The target is a DUF4268 domain-containing protein from Bacteroidota.

Target sequence: MYSRAETTKIRTEFWIAFGQYMKPVPNAQGRKINWPNYKTGIKDIYFRMRAERGFASIGIELGHADPELQELFFDQFKELKNLLKASLGEEWEWRLHALNEFGQPISKIEKIYPGLNVMEKEDWPKIISFLKPRIIALDEFWDNVKPGFEDF

Starting minibinder sequence: PNPEFERVQAEDEKIAAIVAALKELLEERGGAGDPPLLRIYEAAKAVRDAIKAVMQDLLKEVMRELRRESLRENYGIQ

This is the structural model for those sequences.
Amino acid sequence: MYSRAETTKIRTEFWIAFGQYMKPVPNAQGRKINWPNYKTGIKDIYFRMRAERGFASIGIELGHADPELQELFFDQFKELKNLLKASLGEEWEWRLHALNEFGQPISKIEKIYPGLNVMEKEDWPKIISFLKPRIIALDEFWDNVKPGFEDF
Amino acid sequence: PNPEFERVQAEDEKIAAIVAALKELLEERGGAGDPPLLRIYEAAKAVRDAIKAVMQDLLKEVMRELRRESLRENYGIQ
Repeated sequence: MYSRAETTKIRTEFWIAFGQYMKPVPNAQGRKINWPNYKTGIKDIYFRMRAERGFASIGIELGHADPELQELFFDQFKELKNLLKASLGEEWEWRLHALNEFGQPISKIEKIYPGLNVMEKEDWPKIISFLKPRIIALDEFWDNVKPGFEDF
Repeated sequence: PNPEFERVQAEDEKIAAIVAALKELLEERGGAGDPPLLRIYEAAKAVRDAIKAVMQDLLKEVMRELRRESLRENYGIQ
């Protein structure tokens, strides 16, 4: 059993390790970026990676306060569904107007790998092997499509 | 999905595979270089960049139309 402080430290150590693993990897434009803190450059559009006690996940999240605006952006991603699938090489799950932990609507396009535990260092290679190729693919997808989102 | 965008995307996928194959072949030559192969690789990348630019332009038009349709449906704006 881990204290709250130990849990926070181990999670922090994981993301430092992930960042070191990603350090030699340039993005699609050939630039070195902060992969753990990925920036899409478009307001309220996020690429989120999670490593928790029971799963790892990666996804596109839409956080717009206006649910109609959030749905408009979700529909824009739907126009790109075939490109996204081709870029990722797999199907992800699409959820319009899910709720975050504060009851606020967020929309998600995500992949979850259940049964991984960030508190178990023996799981870290599997978590990294799940996240690394997917965030690289997501960045390549984004480089192709970001100009379509810049006119908002 | 927009059919014109989908056609350009399909051509990009073909070119991406060729670029990847050329890069792998170039690396098999020991990194010492094969100047004719390197020139072919760079030409293939330039074609891919051109396709990417066309795809991005089409996407901008698709996104503009979606926004106009949303405004018409939700706010009655022409």

All structures and binding effects here are computed predictions, not measurements.

What do L59V and R67K do to the starting design, where binder Leu59 rests on target Leu80, Val145 and Gly148, and binder Arg67 touches target Leu72 and Phe152 and hydrogen-bonds to the Asp151 backbone?

Result: Predicted affinity decreases, so the starting design remains the current lead. Valine misses Gly148, and lysine keeps only Phe152. Shorter reach at either position may be responsible.

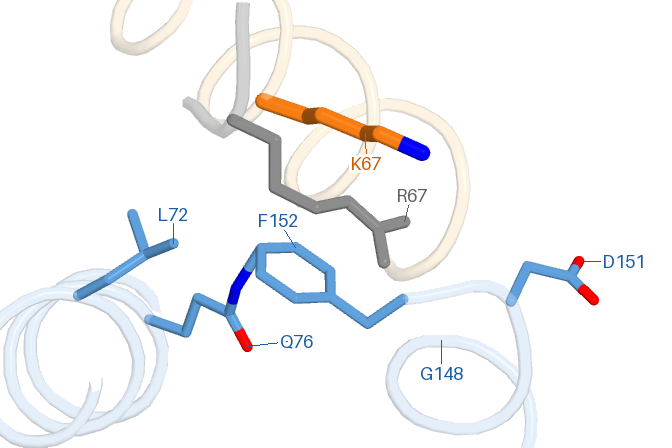
R67K near target Leu72, Asp151 and Phe152, with the old side chain gray, the new one orange and target residues blue. Dashes in these pictures mark polar contacts in a single prediction; the description keeps to bonds found in a majority of the models.

How do Q56K and L59F fare? Binder Gln56 touches target Pro147 and hydrogen-bonds to the backbones of Asp143 and Asn144, while binder Leu59 sits against target Leu80, Val145 and Gly148.

Result: The variant ranks far lower and cannot be placed reliably on the target. The ring may be too bulky, or lysine a poor substitute for the amide, but no contacts are available to settle this.

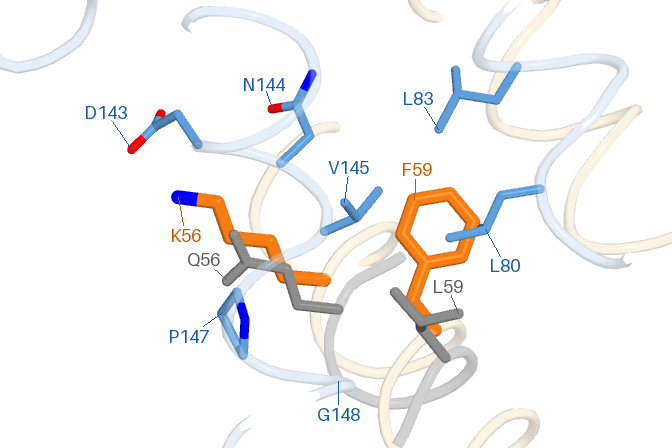
Q56K and L59F with target Leu80, Asn144, Val145 and Pro147.

What about F5A and Q9H in the binder's first helix, where Phe5 meets target Leu80 and Gln9 meets target Leu83?

Result: Predicted affinity decreases sharply, and the bound arrangement is uncertain. Removing the phenyl ring may cost nonpolar contact, though the histidine could matter too.

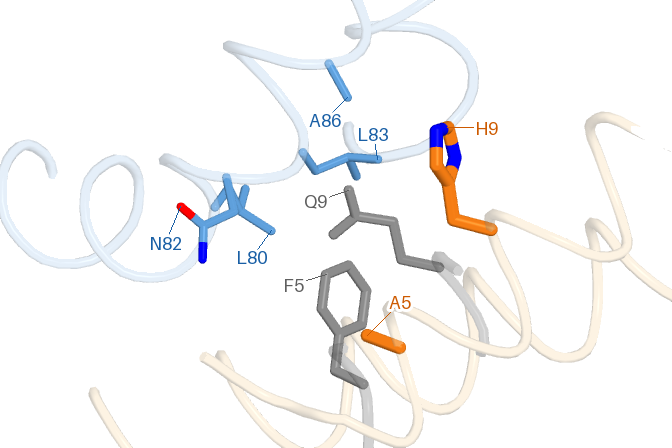
F5A and Q9H beside target Leu80, Asn82 and Leu83.

Binder Lys52 forms a salt bridge with target Asp143 and touches Asn144, and binder Leu66 lies against target Gln76. What follows from K52R and L66K?

Result: The design is predicted to bind much more weakly, with no dependable model of the complex. Arginine preserves the charge at 52, so its different shape or the new charge at 66 may be the difficulty.

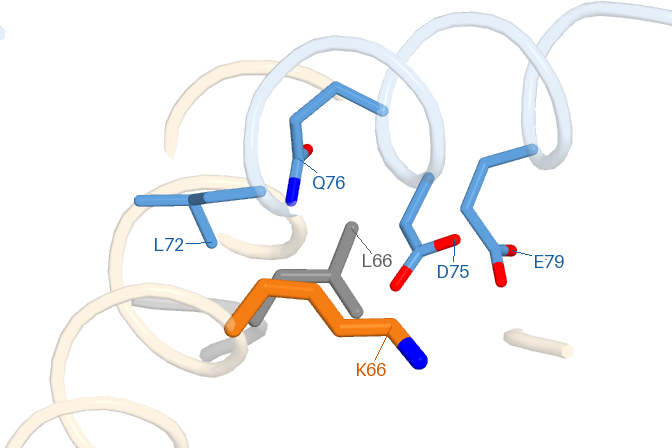
L66K near target Leu72, Asp75, Gln76 and Glu79.

What happens with N2L and Q56N? The backbone of binder Asn2, in a loop, hydrogen-bonds to target Glu79, and binder Gln56 reaches the target backbone at Asp143 and Asn144.

Result: This pair ranks far below the current lead, and its position on the target is unresolved. Asparagine keeps the amide but is a carbon shorter, perhaps too short for those bonds. The loop change may also contribute.

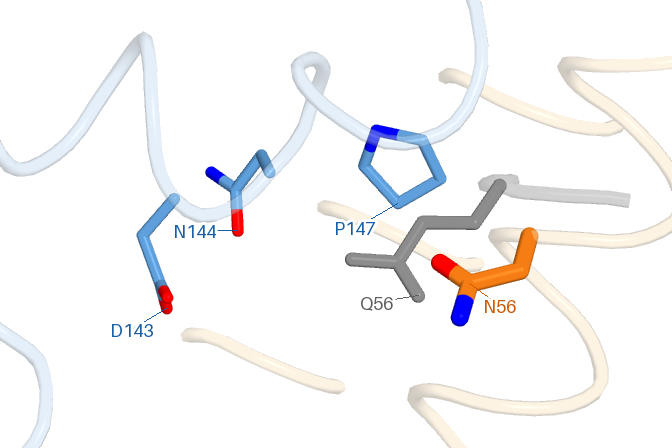
Q56N with target Asp143, Asn144 and Pro147.

Do K45M and L66V matter, given that binder Lys45 has no lasting target contact and binder Leu66 touches target Gln76?

Result: Predicted affinity is about the same, and neither change is kept. Met45 stays out of the interface, while Val66 meets target Asp75, Gln76 and Glu79. Binder Met55 loses target Asn144, possibly offsetting any benefit.

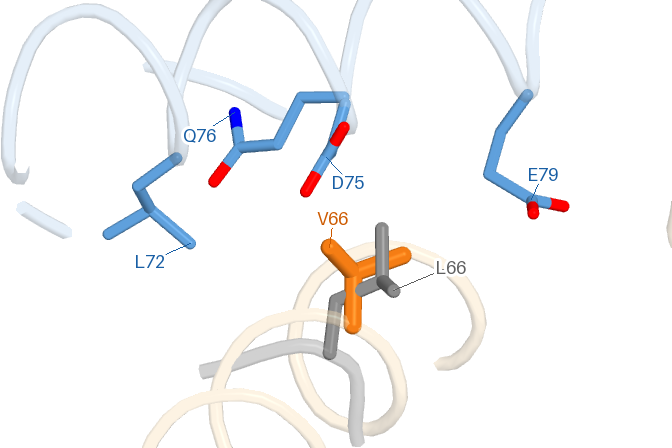
L66V among target Leu72, Asp75, Gln76 and Glu79.

Binder Glu13 only grazes target Ala86, as binder Ser70 does target Leu72. What is the effect of E13I and S70Y?

Result: Predicted affinity increases greatly, and this variant becomes the current lead. Ile13 lies against target Asn82, Leu83 and Ala86, and Tyr70 covers target Glu68, Leu69 and Leu72. Both probably bury more nonpolar surface at the edges of the interface, though their contributions cannot be separated.

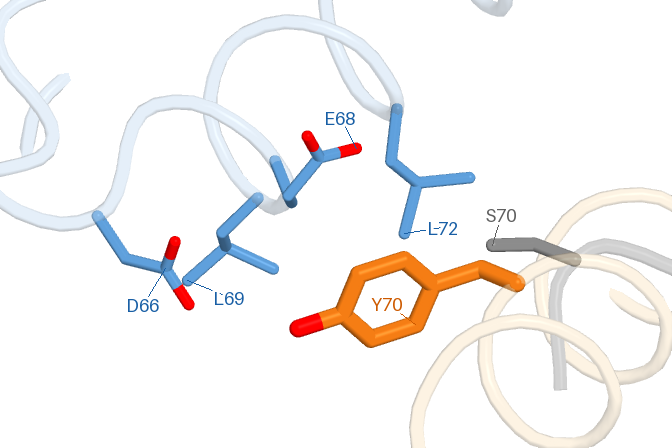
S70Y beside target Glu68, Leu69 and Leu72.

How does the current lead respond to Q56H and M63W? Its Gln56 bonds to the target's Asn144 backbone and touches Pro147, and its Met63 contacts target Gln76, Gly148 and Phe149.

Result: The ranking hardly moves, so the lead stands. Histidine retains the bond to Asn144 but not the Pro147 contact. Tryptophan meets target Leu72, Phe73, Gln76 and Phe152 and bonds to the Glu150 backbone, apparently an even trade for the contacts lost.

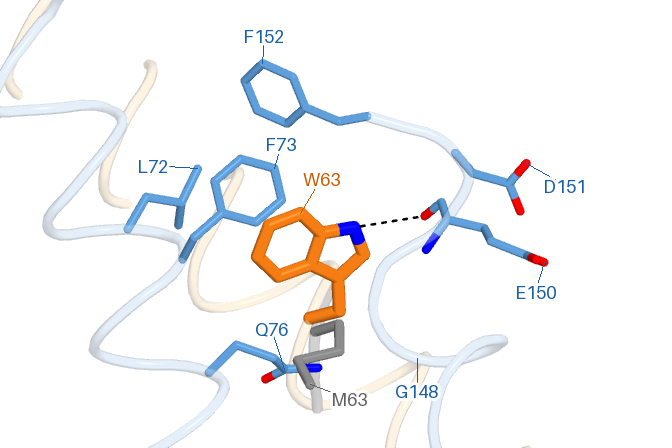
M63W with target Leu72, Phe73, Gln76, Glu150 and Phe152.

Where do F5Y and Q56R rank, with binder Phe5 now just brushing target Glu79 and Leu80, and binder Gln56 still engaging target Asn144 and Pro147?

Result: They rank far lower, and no trustworthy binding geometry emerges. A long, positively charged side chain may not suit position 56, as the round with lysine also suggests, but the tyrosine cannot be ruled out.

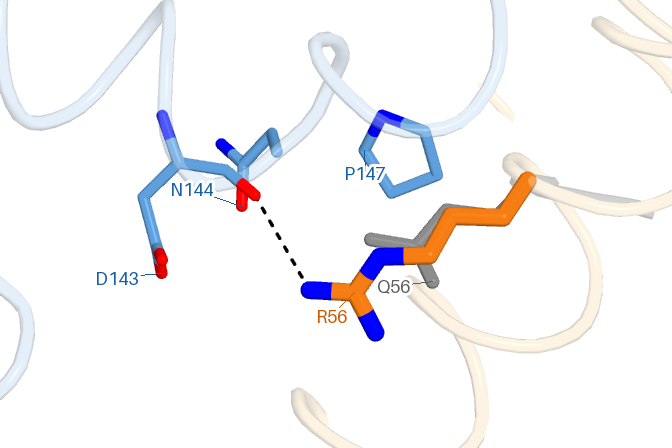
Q56R near target Asp143, Asn144 and Pro147.

Binder Gln9 touches target Leu83 and bonds to its backbone, and binder Ile13 contacts target Asn82, Leu83 and Ala86. What comes of Q9M and I13Y?

Result: The variant is predicted to bind more weakly. Methionine stays on Leu83 without the hydrogen bond, and tyrosine keeps only Ala86. The ring may fit this patch less well than compact isoleucine, although either change could contribute.

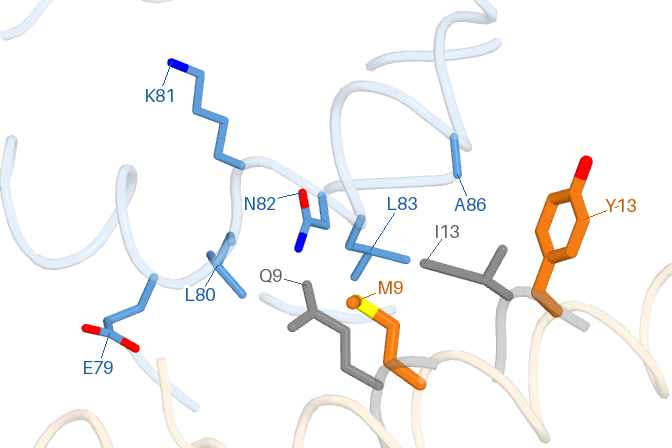
Q9M and I13Y beside target Asn82, Leu83 and Ala86.

What about R48H and L59Y, when binder Arg48 scarcely reaches target Asn144 and binder Leu59 occupies the target patch of Leu80, Val145 and Gly148?

Result: There is a large decrease in predicted affinity. His48 makes no consistent contact. Tyr59 bonds to the target's Gln76 backbone and touches Leu80, Gly148 and Phe149, but leaves Val145. Leucine's fit may be worth more than an added hydrogen bond.

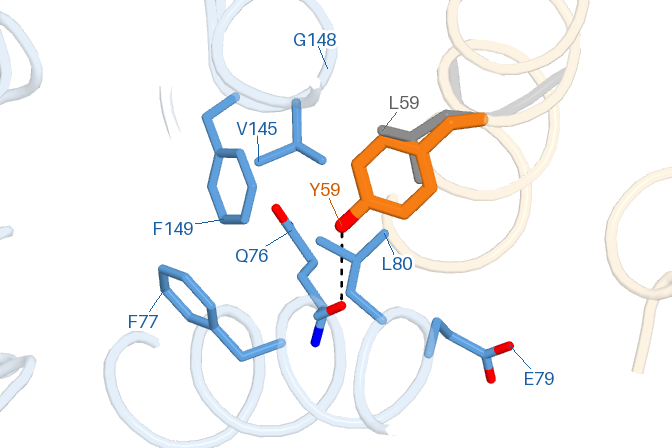
L59Y among target Gln76, Leu80, Val145, Gly148 and Phe149.

How do L59D and I77L compare with the current lead? Binder Leu59 rests on that same patch, and binder Ile77, in a loop, has no stable target contact.

Result: The pair ranks much lower, without a reliable placement on the target. The likeliest reason is the cost of burying a charged aspartate against nonpolar residues.

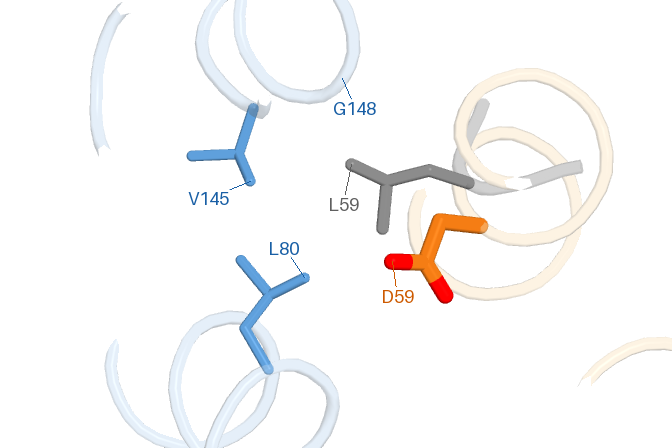
L59D overlaid on the earlier design's pose, with target Leu80, Val145 and Gly148.

Binder Asp12 lightly brushes target Leu83 and Asn144, and binder Ala16 has no regular partner on the target. What do D12L and A16N do?

Result: The design is predicted to bind more tightly, and both changes are carried forward. Leu12 settles against Leu83 and Asn144, while Asn16 only skims them. Replacing a charge with a nonpolar side chain beside Leu83 is a plausible cause, though it is not tested alone.

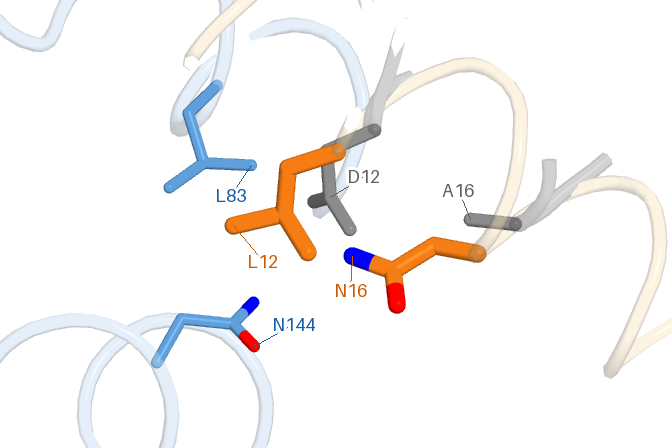
D12L and A16N with target Leu83 and Asn144.

What is the effect of K52Q and L66H, where binder Lys52 pairs with target Asp143 and touches Asn144, and binder Leu66 meets target Leu72 and Gln76?

Result: Predicted affinity is essentially unchanged, and the current lead stays. Gln52 trades the salt bridge for a hydrogen bond to Asn144, and His66 adds target Asp75 and Glu79 to its contacts. The salt bridge seems replaceable, at least in this combination.

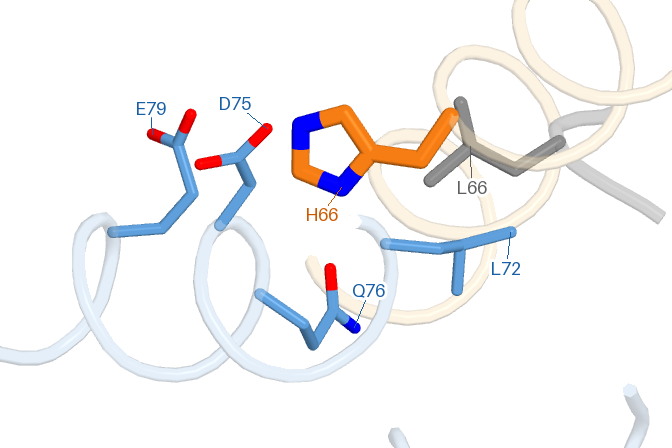
L66H near target Leu72, Asp75, Gln76 and Glu79.

Do Q9L and K60M shift the ranking? Binder Gln9 bonds to the backbones of target Glu79 and Leu83 and touches Leu80 and Leu83, while binder Lys60 lies on target Pro147 and Gly148.

Result: The variant ranks about level and is not kept. Leu9 holds only Leu83, and Met60 makes just glancing contacts. Binder Met63 gains target Leu80 and a backbone hydrogen bond to Gln76, which may compensate.

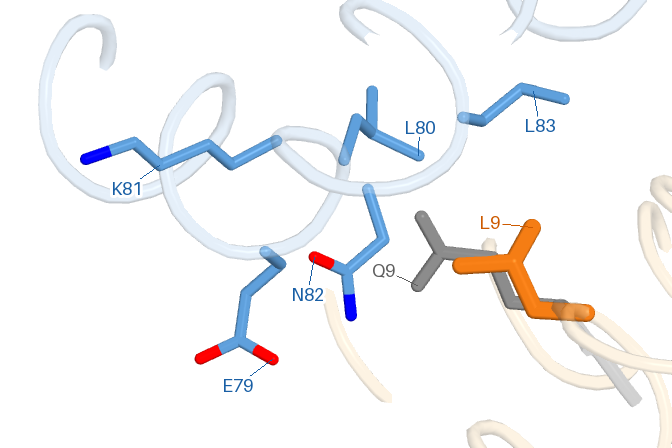
Q9L beside target Glu79, Leu80 and Leu83.

What happens with Q9W and R67A, given that binder Gln9 makes those same contacts and binder Arg67 now touches target Phe152 and bonds to its backbone?

Result: Predicted affinity decreases. Trp9 meets target Asn82, Leu83 and Ala86, and Ala67 still touches Phe152, but both positions lose their hydrogen bonds. Binder Leu12 also loses target Leu83 and Asn144, perhaps crowded out by the tryptophan.

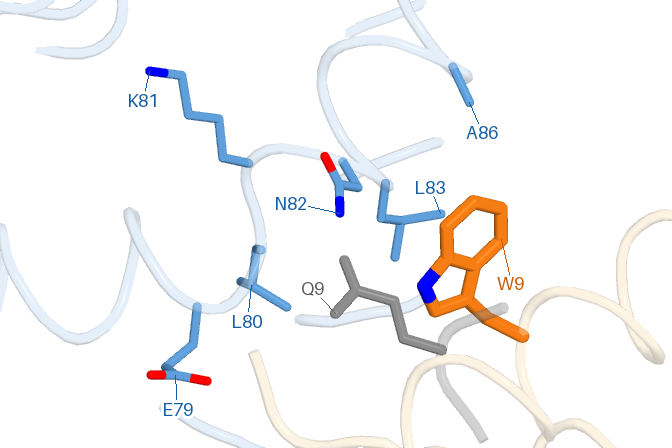
Q9W with target Glu79, Asn82, Leu83 and Ala86.

Binder Pro1 has no persistent target contact, and binder Met55 touches target Leu83 and Asn144. How do P1S and M55F fare?

Result: The variant ranks higher and becomes the current lead. Phe55 lies against target Leu80, Leu83 and Val145, whereas Ser1 hardly reaches target Glu79. The ring probably fills this nonpolar patch more completely, though a role for serine is not excluded.

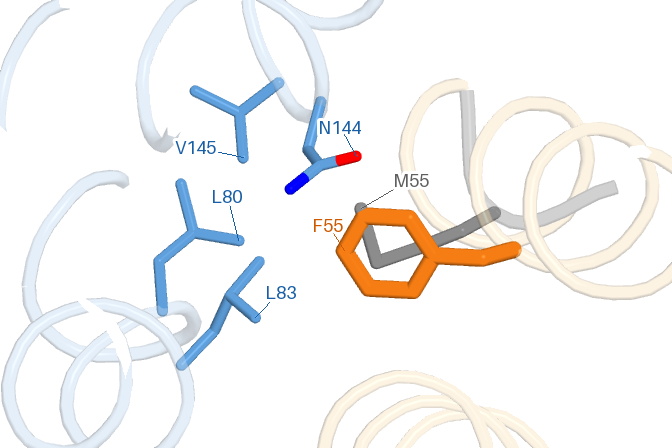
M55F among target Leu80, Leu83, Asn144 and Val145.

What follows from Q9F and L59I, with binder Gln9 bonded to the backbones of target Glu79 and Leu83, and binder Leu59 on target Leu80, Val145 and Gly148?

Result: The design is predicted to bind far more weakly. Phe9 touches Leu83 without hydrogen bonds, and binder Phe5, Leu12 and Ile13 all lose some contact. Ile59 misses Gly148, as valine does. The ring may disturb its neighbours, and branching close to the backbone may not suit position 59.

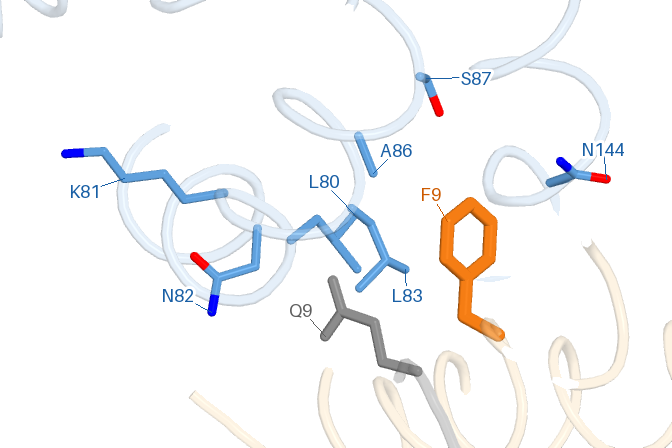
Q9F near target Leu80, Asn82, Leu83 and Ala86.

The best design overall carries P1S, D12L, E13I, A16N, M55F and S70Y. It ranks far higher than the start, and its interface is predicted with confidence.

Its sequence: SNPEFERVQAELIKINAIVAALKELLEERGGAGDPPLLRIYEAAKAVRDAIKAVFQDLLKEVMRELRREYLRENYGIQ

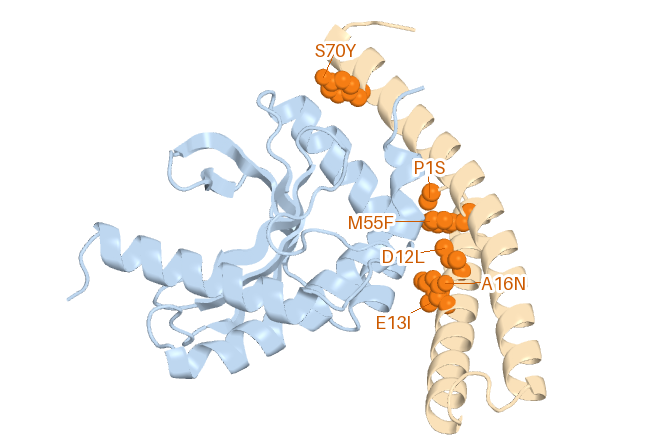
The whole final complex, with the target pale blue, the binder pale orange and side chains that differ from the start as orange spheres.

What does this target want from a binder?

The predictions favor nonpolar cover for target Leu80, Leu83, Ala86 and Val145, supplied by Leu12 and Ile13 on the binder's first helix and Phe55 and Leu59 on its second. Binder Met63 continues the interface over target Gln76, Gly148 and Phe149, and binder Tyr70 extends it to target Glu68, Leu69 and Leu72.

Binder Gln9 and Gln56 add hydrogen bonds to the target backbone, although variants with leucine at 9 or histidine at 56 rank about the same. Glutamine at 52, methionine at 60, tryptophan at 63 and valine or histidine at 66 also appear tolerated.

Since every round pairs its changes, advice on single binder positions is an inference. The most consistent signal is to keep leucine at 59, where variants with valine, isoleucine, phenylalanine, tyrosine or aspartate all rank lower. The predictions also disfavor designs with aromatic rings at 9 or 13, lysine, arginine or asparagine at 56, a replacement for Phe5, a shorter side chain in place of Arg67, or arginine at 52 together with lysine at 66.